# Refining a minibinder against NTF2-related export protein

The target is NTF2-related export protein, a vertebrate protein that helps export messenger RNA from the nucleus. The site is a mostly helical surface next to a strand, where nonpolar side chains lie among charged ones.

Target sequence: MASVDFKTYVDQACRAAEEFVNVYYTTMDKRRRLLSRLYMGTATLVWNGNAVSGQESLSEFFEMLPSSEFQINVVDCQPVHDEATPSQTTVLVVICGTVKFEGNKQRDFNQNFLLTAQASPSNTVWKIASDCFRFQDWAS

Starting binder, 66 residues: SAGIMRGMSPQEKLRYLVRLSQREPDSSKDKIAAWAIDLLLEAPAGKEVEELARGIVKLIEAMDQQ

The two are predicted to dock like this:
Amino acid sequence: MASVDFKTYVDQACRAAEEFVNVYYTTMDKRRRLLSRLYMGTATLVWNGNAVSGQESLSEFFEMLPSSEFQINVVDCQPVHDEATPSQTTVLVVICGTVKFEGNKQRDFNQNFLLTAQASPSNTVWKIASDCFRFQDWAS
Amino acid sequence: SAGIMRGMSPQEKLRYLVRLSQREPDSSKDKIAAWAIDLLLEAPAGKEVEELARGIVKLIEAMDQQ
């Protein structure tokens, strides 16, 4: 860590996170039934203030949403400080964009993920541990 | 089957899934997409994950348009 400057470390994490985000929203729009695979089994979601917990409940929740067309405008990310997650590598990802759900007008949204690395003998697996989604167009 | 991909690199597996998607009926495409997503989730961190993710997006989009 000390041998790699912080900017380089953040840049590498951001590139990986941006690609995960691309897979996420492509799956959300095109293969909705598979979206829960990107979440940990114990993952939690807060959707406009409403809590959903566990992979089975998340799958049911996502299946109830109408078809969507997401457009991502900004992705910010950074590794979470080791002292906050001492036993696990975690990346905070913040997304801003717009979404149109079938039957509804286009809306601005913010979403954030905590992506965690789950070590296995041969690889590292990134999955969403926590997810917070909110529409941002409160005046409409 | 999954046994055919044993010993392949993640990129070789993705290329195989692309070819498979072009030959298989629509009913198989969810399974192919699931295998592709699993490649991303199992890929070694910090290596070719960015290229793999871009290829997976292209695969899913192509299958959706077929």
């Amino acid at each position: 860590m000390a041998s790699v400057d912080f900017k380089t470390y953040v840049d590498q994490a951001c590139r990986a996170a941006e690609e995960f985000v691309n897979v996420y929203y492509t799956t959300m729009d095109k293969r909705r039934r598979l979206l829960s695979r990107l979440y940990m089994g114990t993952a939690t979601l807060v959707w406009n203030g409403n809590a959903v917990s566990g992979q089975e409940s998340l799958s049911e929740f996502f299946e109830m949403l109408p078809s969507s067309e997401f457009q991502i405008n900004v992705v910010d990310c950074q590794p979470v400080h080791d002292e906050a997650t001492p036993s696990q590598t975690t990346v905070l990802v913040v997304i801003c964009g717009t979404v149109k759900f079938e039957g509804n007008k286009q809306r601005d949204f913010n979403q954030n993920f905590l992506l965690t690395a789950q070590a296995s003998p041969s690889n590292t697996v990134w999955k969403i541990a926590s997810d917070c989604f909110r529409f941002q167009d409160w005046a409409s | 089957s999954a046994g055919i991909m044993r010993g392949m690199s993640p990129q070789e597996k993705l290329r195989y899934l692309v070819r498979l998607s072009q030959r298989e009926p629509d009913s198989s495409k969810d399974k192919i997409a699931a295998w592709a997503i699993d490649l991303l989730l199992e890929a070694p961190a910090g290596k070719e994950v960015e290229e793999l993710a871009r290829g997976i997006v292209k695969l899913i989009e192509a299958m959706d348009q077929q």

The binder meets the site with its second and third helices. Its Ile37, Leu40 and Val57 cover a patch that includes target Val23, Leu34 and Leu38, and salt bridges surround this core. All structures and binding outcomes described here are computed predictions, not measurements. Each step mutates the best design so far and is compared with it.

Step 1. Mutating alanine 34 to glutamate, alanine 43 to isoleucine and valine 57 to alanine is expected to weaken binding greatly. Beforehand, binder Ala34 rests against target Leu34 and Arg37, Val57 against target Asn22, Val23 and Thr26, and the loop residue Ala43 only grazes the site. The variant has no reliable bound position. A charge beside leucine and a gap left by valine are both plausible costs, but their effects cannot be separated. The starting design stays.

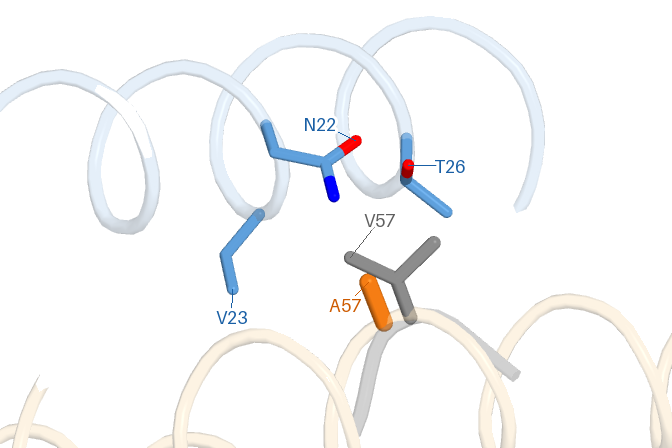
Valine 57 to alanine near target Asn22, Val23 and Thr26, with the old side chain gray, the new one orange and target residues blue. These views use one predicted model apiece and draw its polar contacts as dashes; the text counts only contacts that most of the models share.

Step 2. With aspartate 30 to methionine, the modeled association seems to hold. In the second helix, binder Asp30 forms a salt bridge with target Arg31, whereas Met30 lies against target Arg31, Arg33 and Leu34. The added packing may repay the lost charge pair, but the mutation is not kept.

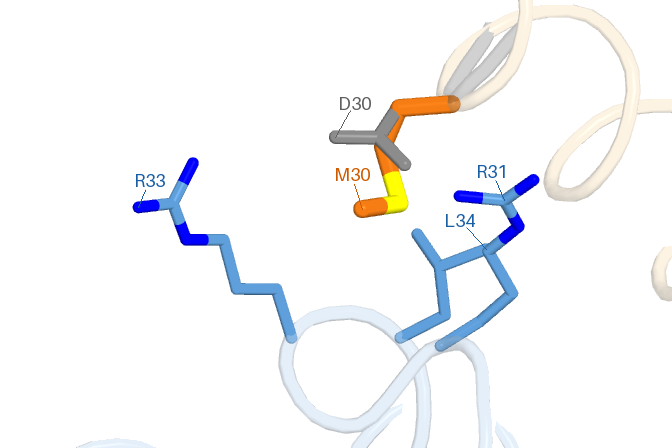
Aspartate 30 to methionine, with target Arg31, Arg33 and Leu34.

Step 3. Predicted binding with arginine 54 to glutamate, valine 57 to glutamate and isoleucine 60 to valine worsens sharply. In the third helix, binder Arg54 originally pairs with target Glu19, Val57 sits in the core, and Ile60 touches target Thr26 and Lys30. No dependable complex emerges, and the set is dropped. Repulsion from Glu19 and burial of a charge at binder position 57 could both contribute.

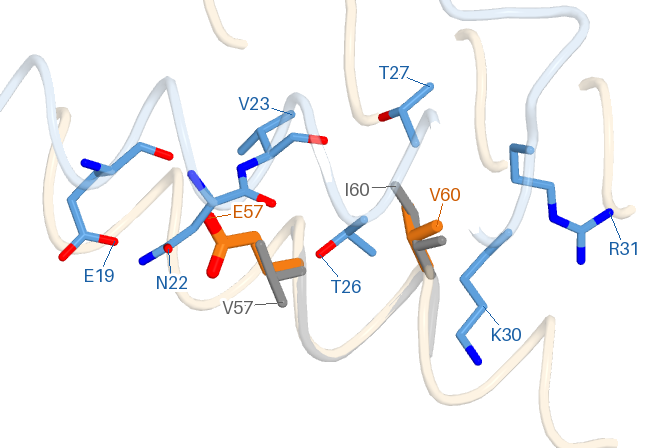
Valine 57 to glutamate and isoleucine 60 to valine, overlaid on the earlier pose near target Glu19, Val23, Thr26 and Lys30.

Step 4. Changing alanine 33 to leucine, isoleucine 37 to glutamine and glutamate 50 to lysine is expected to weaken binding severely. Binder Ala33 starts against target Arg31, Ile37 against target Leu34 and Leu38, and Glu50 in a salt bridge with target Arg15. The variant cannot be placed with certainty and is discarded. Glutamine brings a polar group to the leucines and lysine sets like charges together, though no single mutation can be blamed.

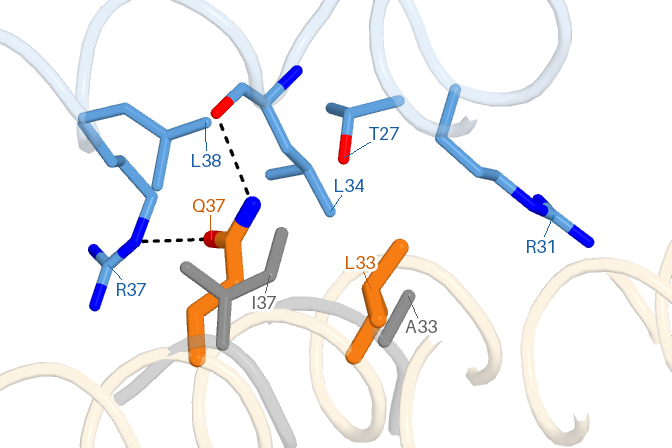
Isoleucine 37 to glutamine and alanine 33 to leucine, near target Arg31, Leu34 and Leu38.

Step 5. With isoleucine 37 to threonine alone, the modeled association seems to deteriorate greatly. Packing against target Leu34 and Leu38 gives way to an uncertain arrangement, so Ile37 stays. Threonine is branched like isoleucine but shorter and polar, which suggests that branching alone is not enough here.

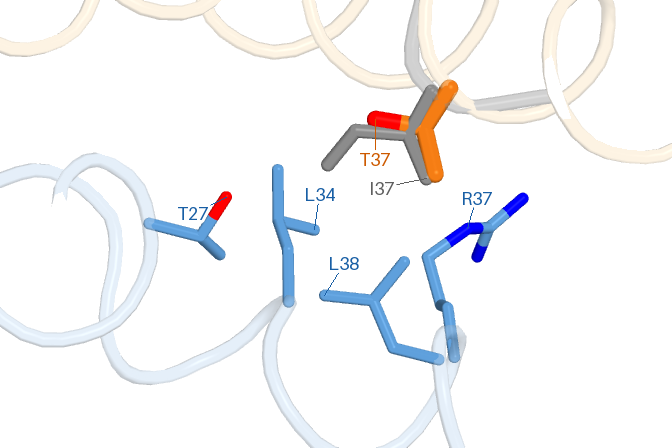
Isoleucine 37 to threonine, overlaid on the earlier pose with target Thr27, Leu34, Arg37 and Leu38.

Step 6. Predicted binding with aspartate 64 to glutamine holds. Near the end of the third helix, binder Gln64 still leans on target Lys30 but loses the salt bridge that aspartate makes there. An exposed charge pair competes with water, which may explain why this one seems dispensable. The design keeps Asp64.

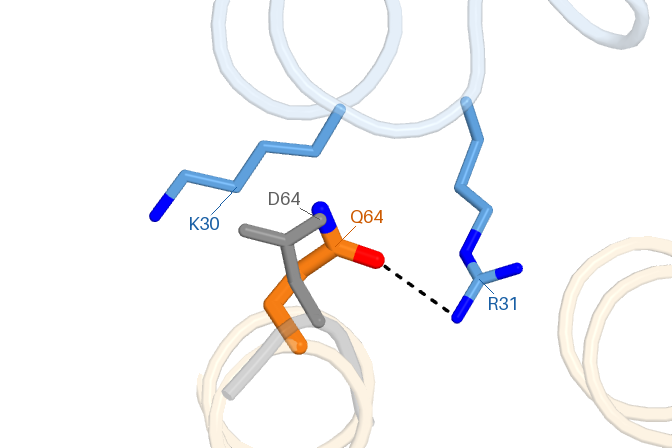
Aspartate 64 to glutamine, with target Lys30 and Arg31.

Step 7. Mutating alanine 33 to serine, glutamate 50 to proline and alanine 53 to glycine is expected to weaken binding. The original binder residues contact target Arg31, Arg15 and Glu19, while the variant finds no clear placement and is set aside. Proline cannot form the bridge to Arg15, and both proline and glycine tend to destabilize helices, so the binder's third helix may suffer too.

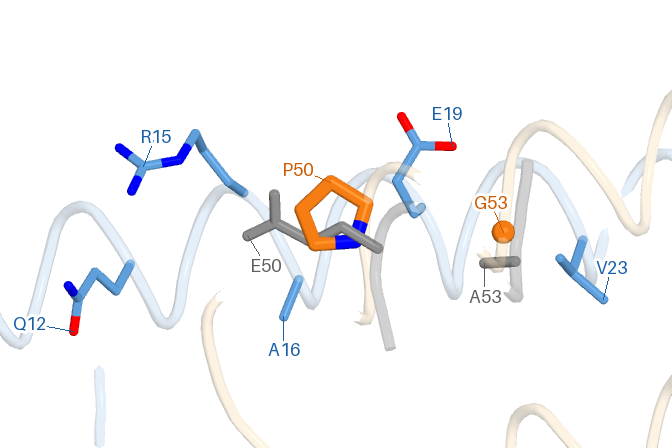
Glutamate 50 to proline and alanine 53 to glycine, near target Arg15, Ala16 and Glu19.

Step 8. With alanine 53 to asparagine, the computed association seems to deteriorate sharply. Binder Ala53 fits against target Glu19, and the mutant yields no trustworthy contacts. There is probably too little room for a larger, polar side chain, and alanine is retained.

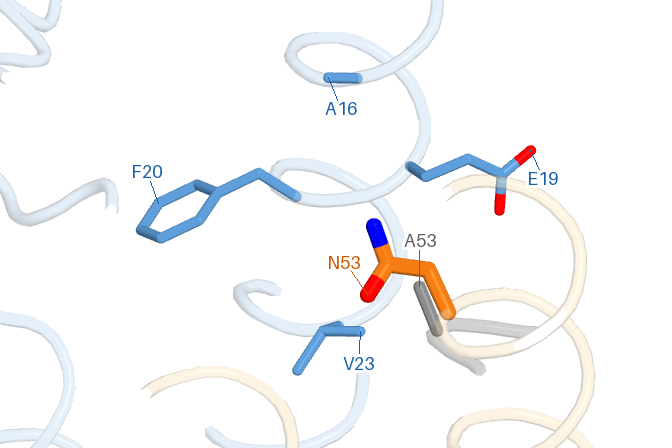
Alanine 53 to asparagine, with target Ala16, Glu19, Phe20 and Val23.

Step 9. Predicted binding with isoleucine 37 to glycine worsens greatly. The side chain that reaches target Leu34 and Leu38 disappears, and the binder has no settled position. Both an empty space and a more flexible helix could be responsible. The mutation is rejected.

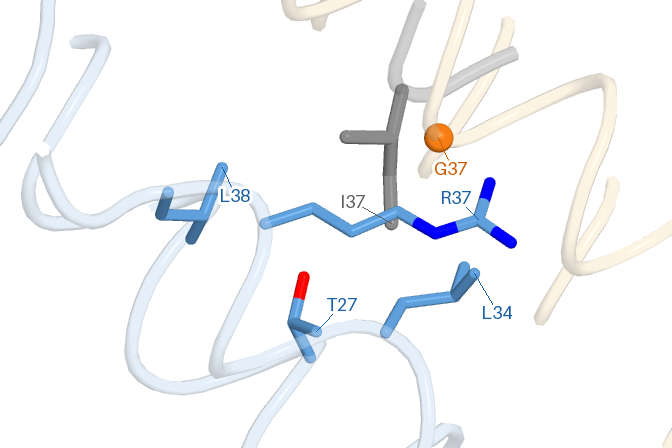
Isoleucine 37 to glycine, with target Thr27, Leu34, Arg37 and Leu38.

Step 10. Changing isoleucine 37 to alanine is expected to weaken binding severely. The complex is again poorly defined, and Ile37 remains. Alanine is nonpolar and favors helices, so polarity and flexibility cannot explain every loss at this position. The likely common cause is too little nonpolar bulk against the target's two leucines.

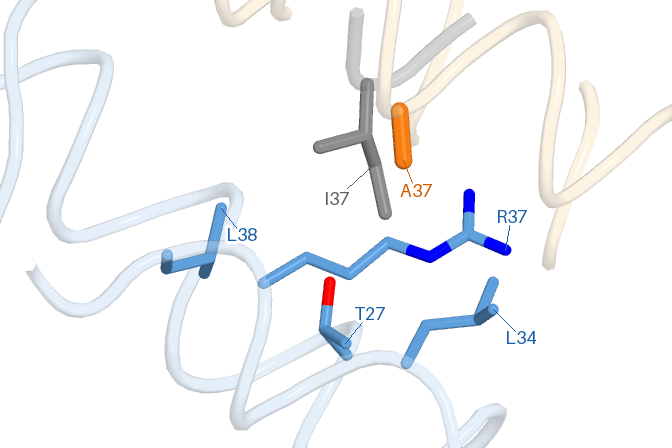
Isoleucine 37 to alanine, with target Thr27, Leu34, Arg37 and Leu38.

Step 11. With aspartate 30 to tryptophan, the modeled association seems to hold. Like methionine, binder Trp30 trades the salt bridge for packing against target Arg31, Arg33 and Leu34, and binder Glu61 also gains contact with target Lys30. The position appears tolerant, but extra contacts need not bring an advantage. The mutation is not adopted.

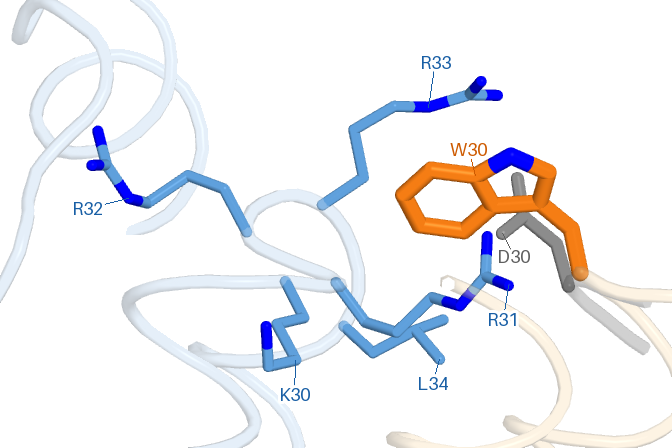
Aspartate 30 to tryptophan, with target Lys30 through Leu34.

Step 12. Predicted binding with alanine 43 to tyrosine worsens. Binder Ala43 only brushes target Asn123 and Thr124, and the variant's placement is uncertain, so contacts do not explain the loss. A large ring may disturb the binder's loop. The starting design is still the best so far.

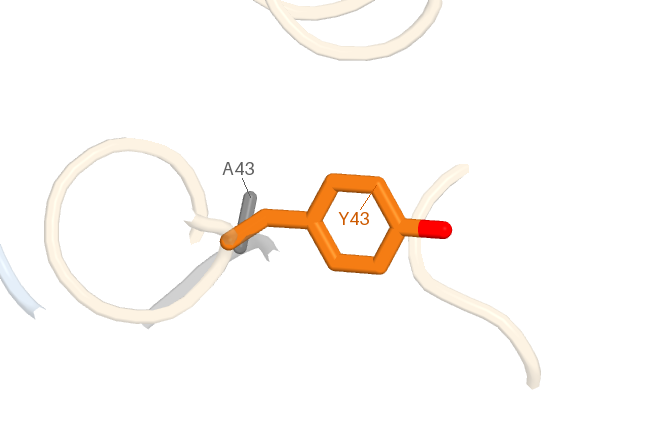
Alanine 43 to tyrosine, with no target residue close enough to be drawn.

Step 13. Mutating valine 49 to methionine is expected to improve binding greatly. In the third helix, binder Val49 makes no lasting contact, whereas Met49 reaches target Ala16. Binder Ala45 also comes to rest on target Trp126, and binder Glu61 on target Lys30. The longer, flexible side chain probably fills nonpolar space beyond valine's reach and may help seat the neighboring loop. This becomes the best design so far.

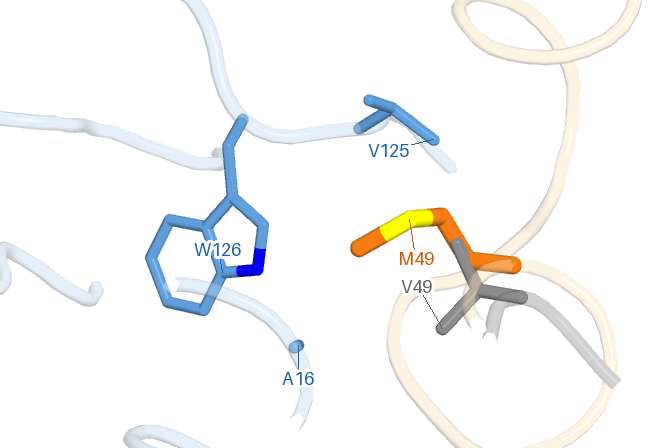
Valine 49 to methionine, with target Ala16, Val125 and Trp126.

Step 14. With alanine 45 to proline, the computed association seems to improve. This binder loop residue lies against target Trp126 both before and after, so no new partner accounts for the gain. Proline may stiffen the loop and fit its ring well against the aromatic side chain. Pro45 is carried forward with Met49.

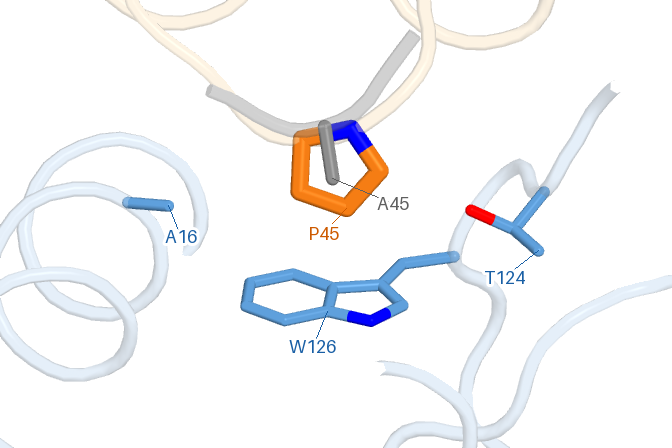
Alanine 45 to proline, with target Ala16, Thr124 and Trp126.

Step 15. Predicted binding with aspartate 26 to glutamate, lysine 29 to tyrosine and alanine 43 to valine improves. In the binder's second helix, position 26 still has no steady partner and position 29 still only skims target Arg31. Binder Val43 brushes target Asn123 in addition to Thr124 and Val125. Elsewhere, binder Glu50 regains the bridge to target Arg15 seen at the start, while Met49 loses a contact it has with target Trp126 in the preceding design. These shifts do not clearly explain the gain or single out a mutation. All three are kept.

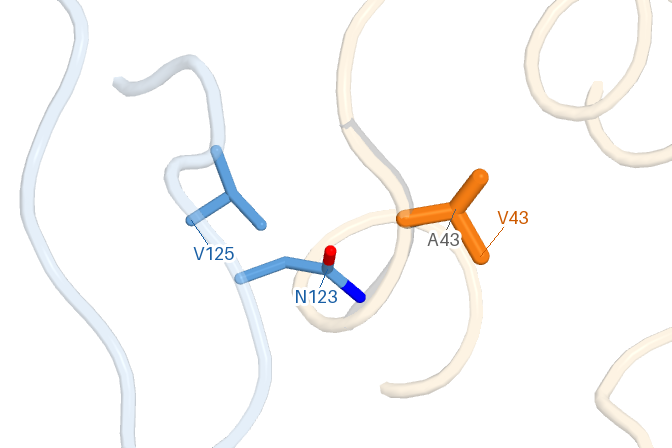
Alanine 43 to valine, with target Asn123 and Val125.

Step 16. Changing tyrosine 29 to serine, proline 45 to alanine and aspartate 64 to glutamate is expected to weaken binding. Binder Ser29 gains a hydrogen bond to target Arg31, Glu64 moves its salt bridge from target Lys30 to Arg31, and Ala45 still touches target Trp126. Binder Glu50 and Glu61 lose their packing against target Ala16 and Lys30, respectively. Given step 14, removing proline probably contributes, and the new polar contacts do not appear to compensate. The set is discarded.

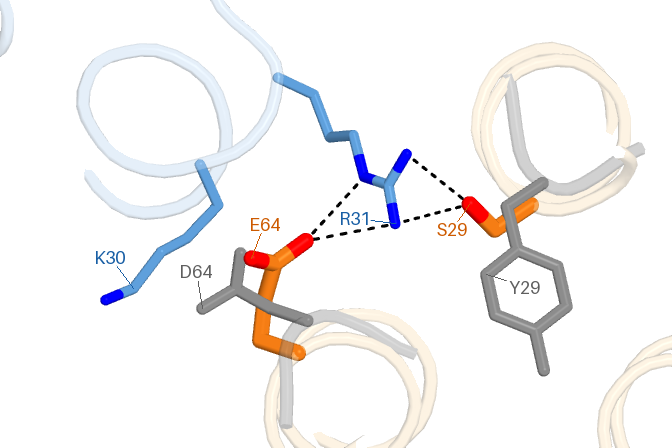
Aspartate 64 to glutamate and tyrosine 29 to serine, with target Lys30 and Arg31.

The best design overall comes from step 15 and carries Glu26, Tyr29, Val43, Pro45 and Met49. It has a well-defined modeled interface and is predicted to bind far better than the starting design.

Final sequence: SAGIMRGMSPQEKLRYLVRLSQREPESSYDKIAAWAIDLLLEVPPGKEMEELARGIVKLIEAMDQQ

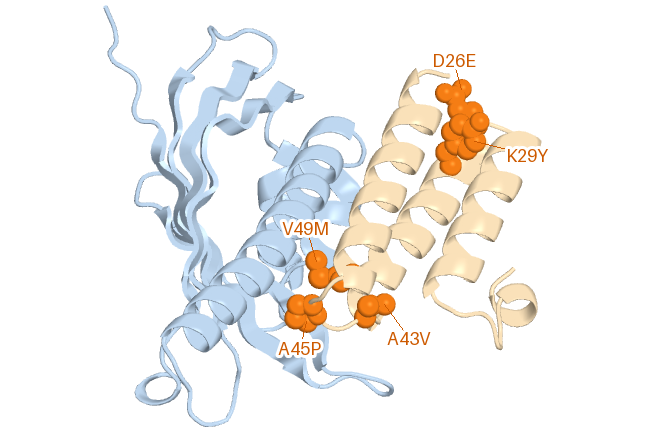
The final complex, with the target pale blue, the binder pale orange and side chains that differ from the start as orange spheres.

Against this target, the predictions favor a nonpolar core built from binder Ile37, Leu40 and Val57, with the clearest evidence for isoleucine against target Leu34 and Leu38. They favor extending that core with a long nonpolar side chain at binder position 49, where methionine ends up against target Ala16 and Phe20, and with proline at position 45 against target Trp126. Small alanine suits binder position 53.

Around the core, the favored design pairs binder Asp38, Glu50 and Arg54 with target Arg37, Arg15 and Glu19, though none of these bridges is tested alone. Those made by binder Asp30 and Asp64 appear replaceable. The predictions argue against small or polar residues at binder position 37, asparagine at 53 and tyrosine at 43. Less directly, the combined mutations suggest avoiding charges in the core, reversed charges at 50 and 54, and proline or glycine within the third helix.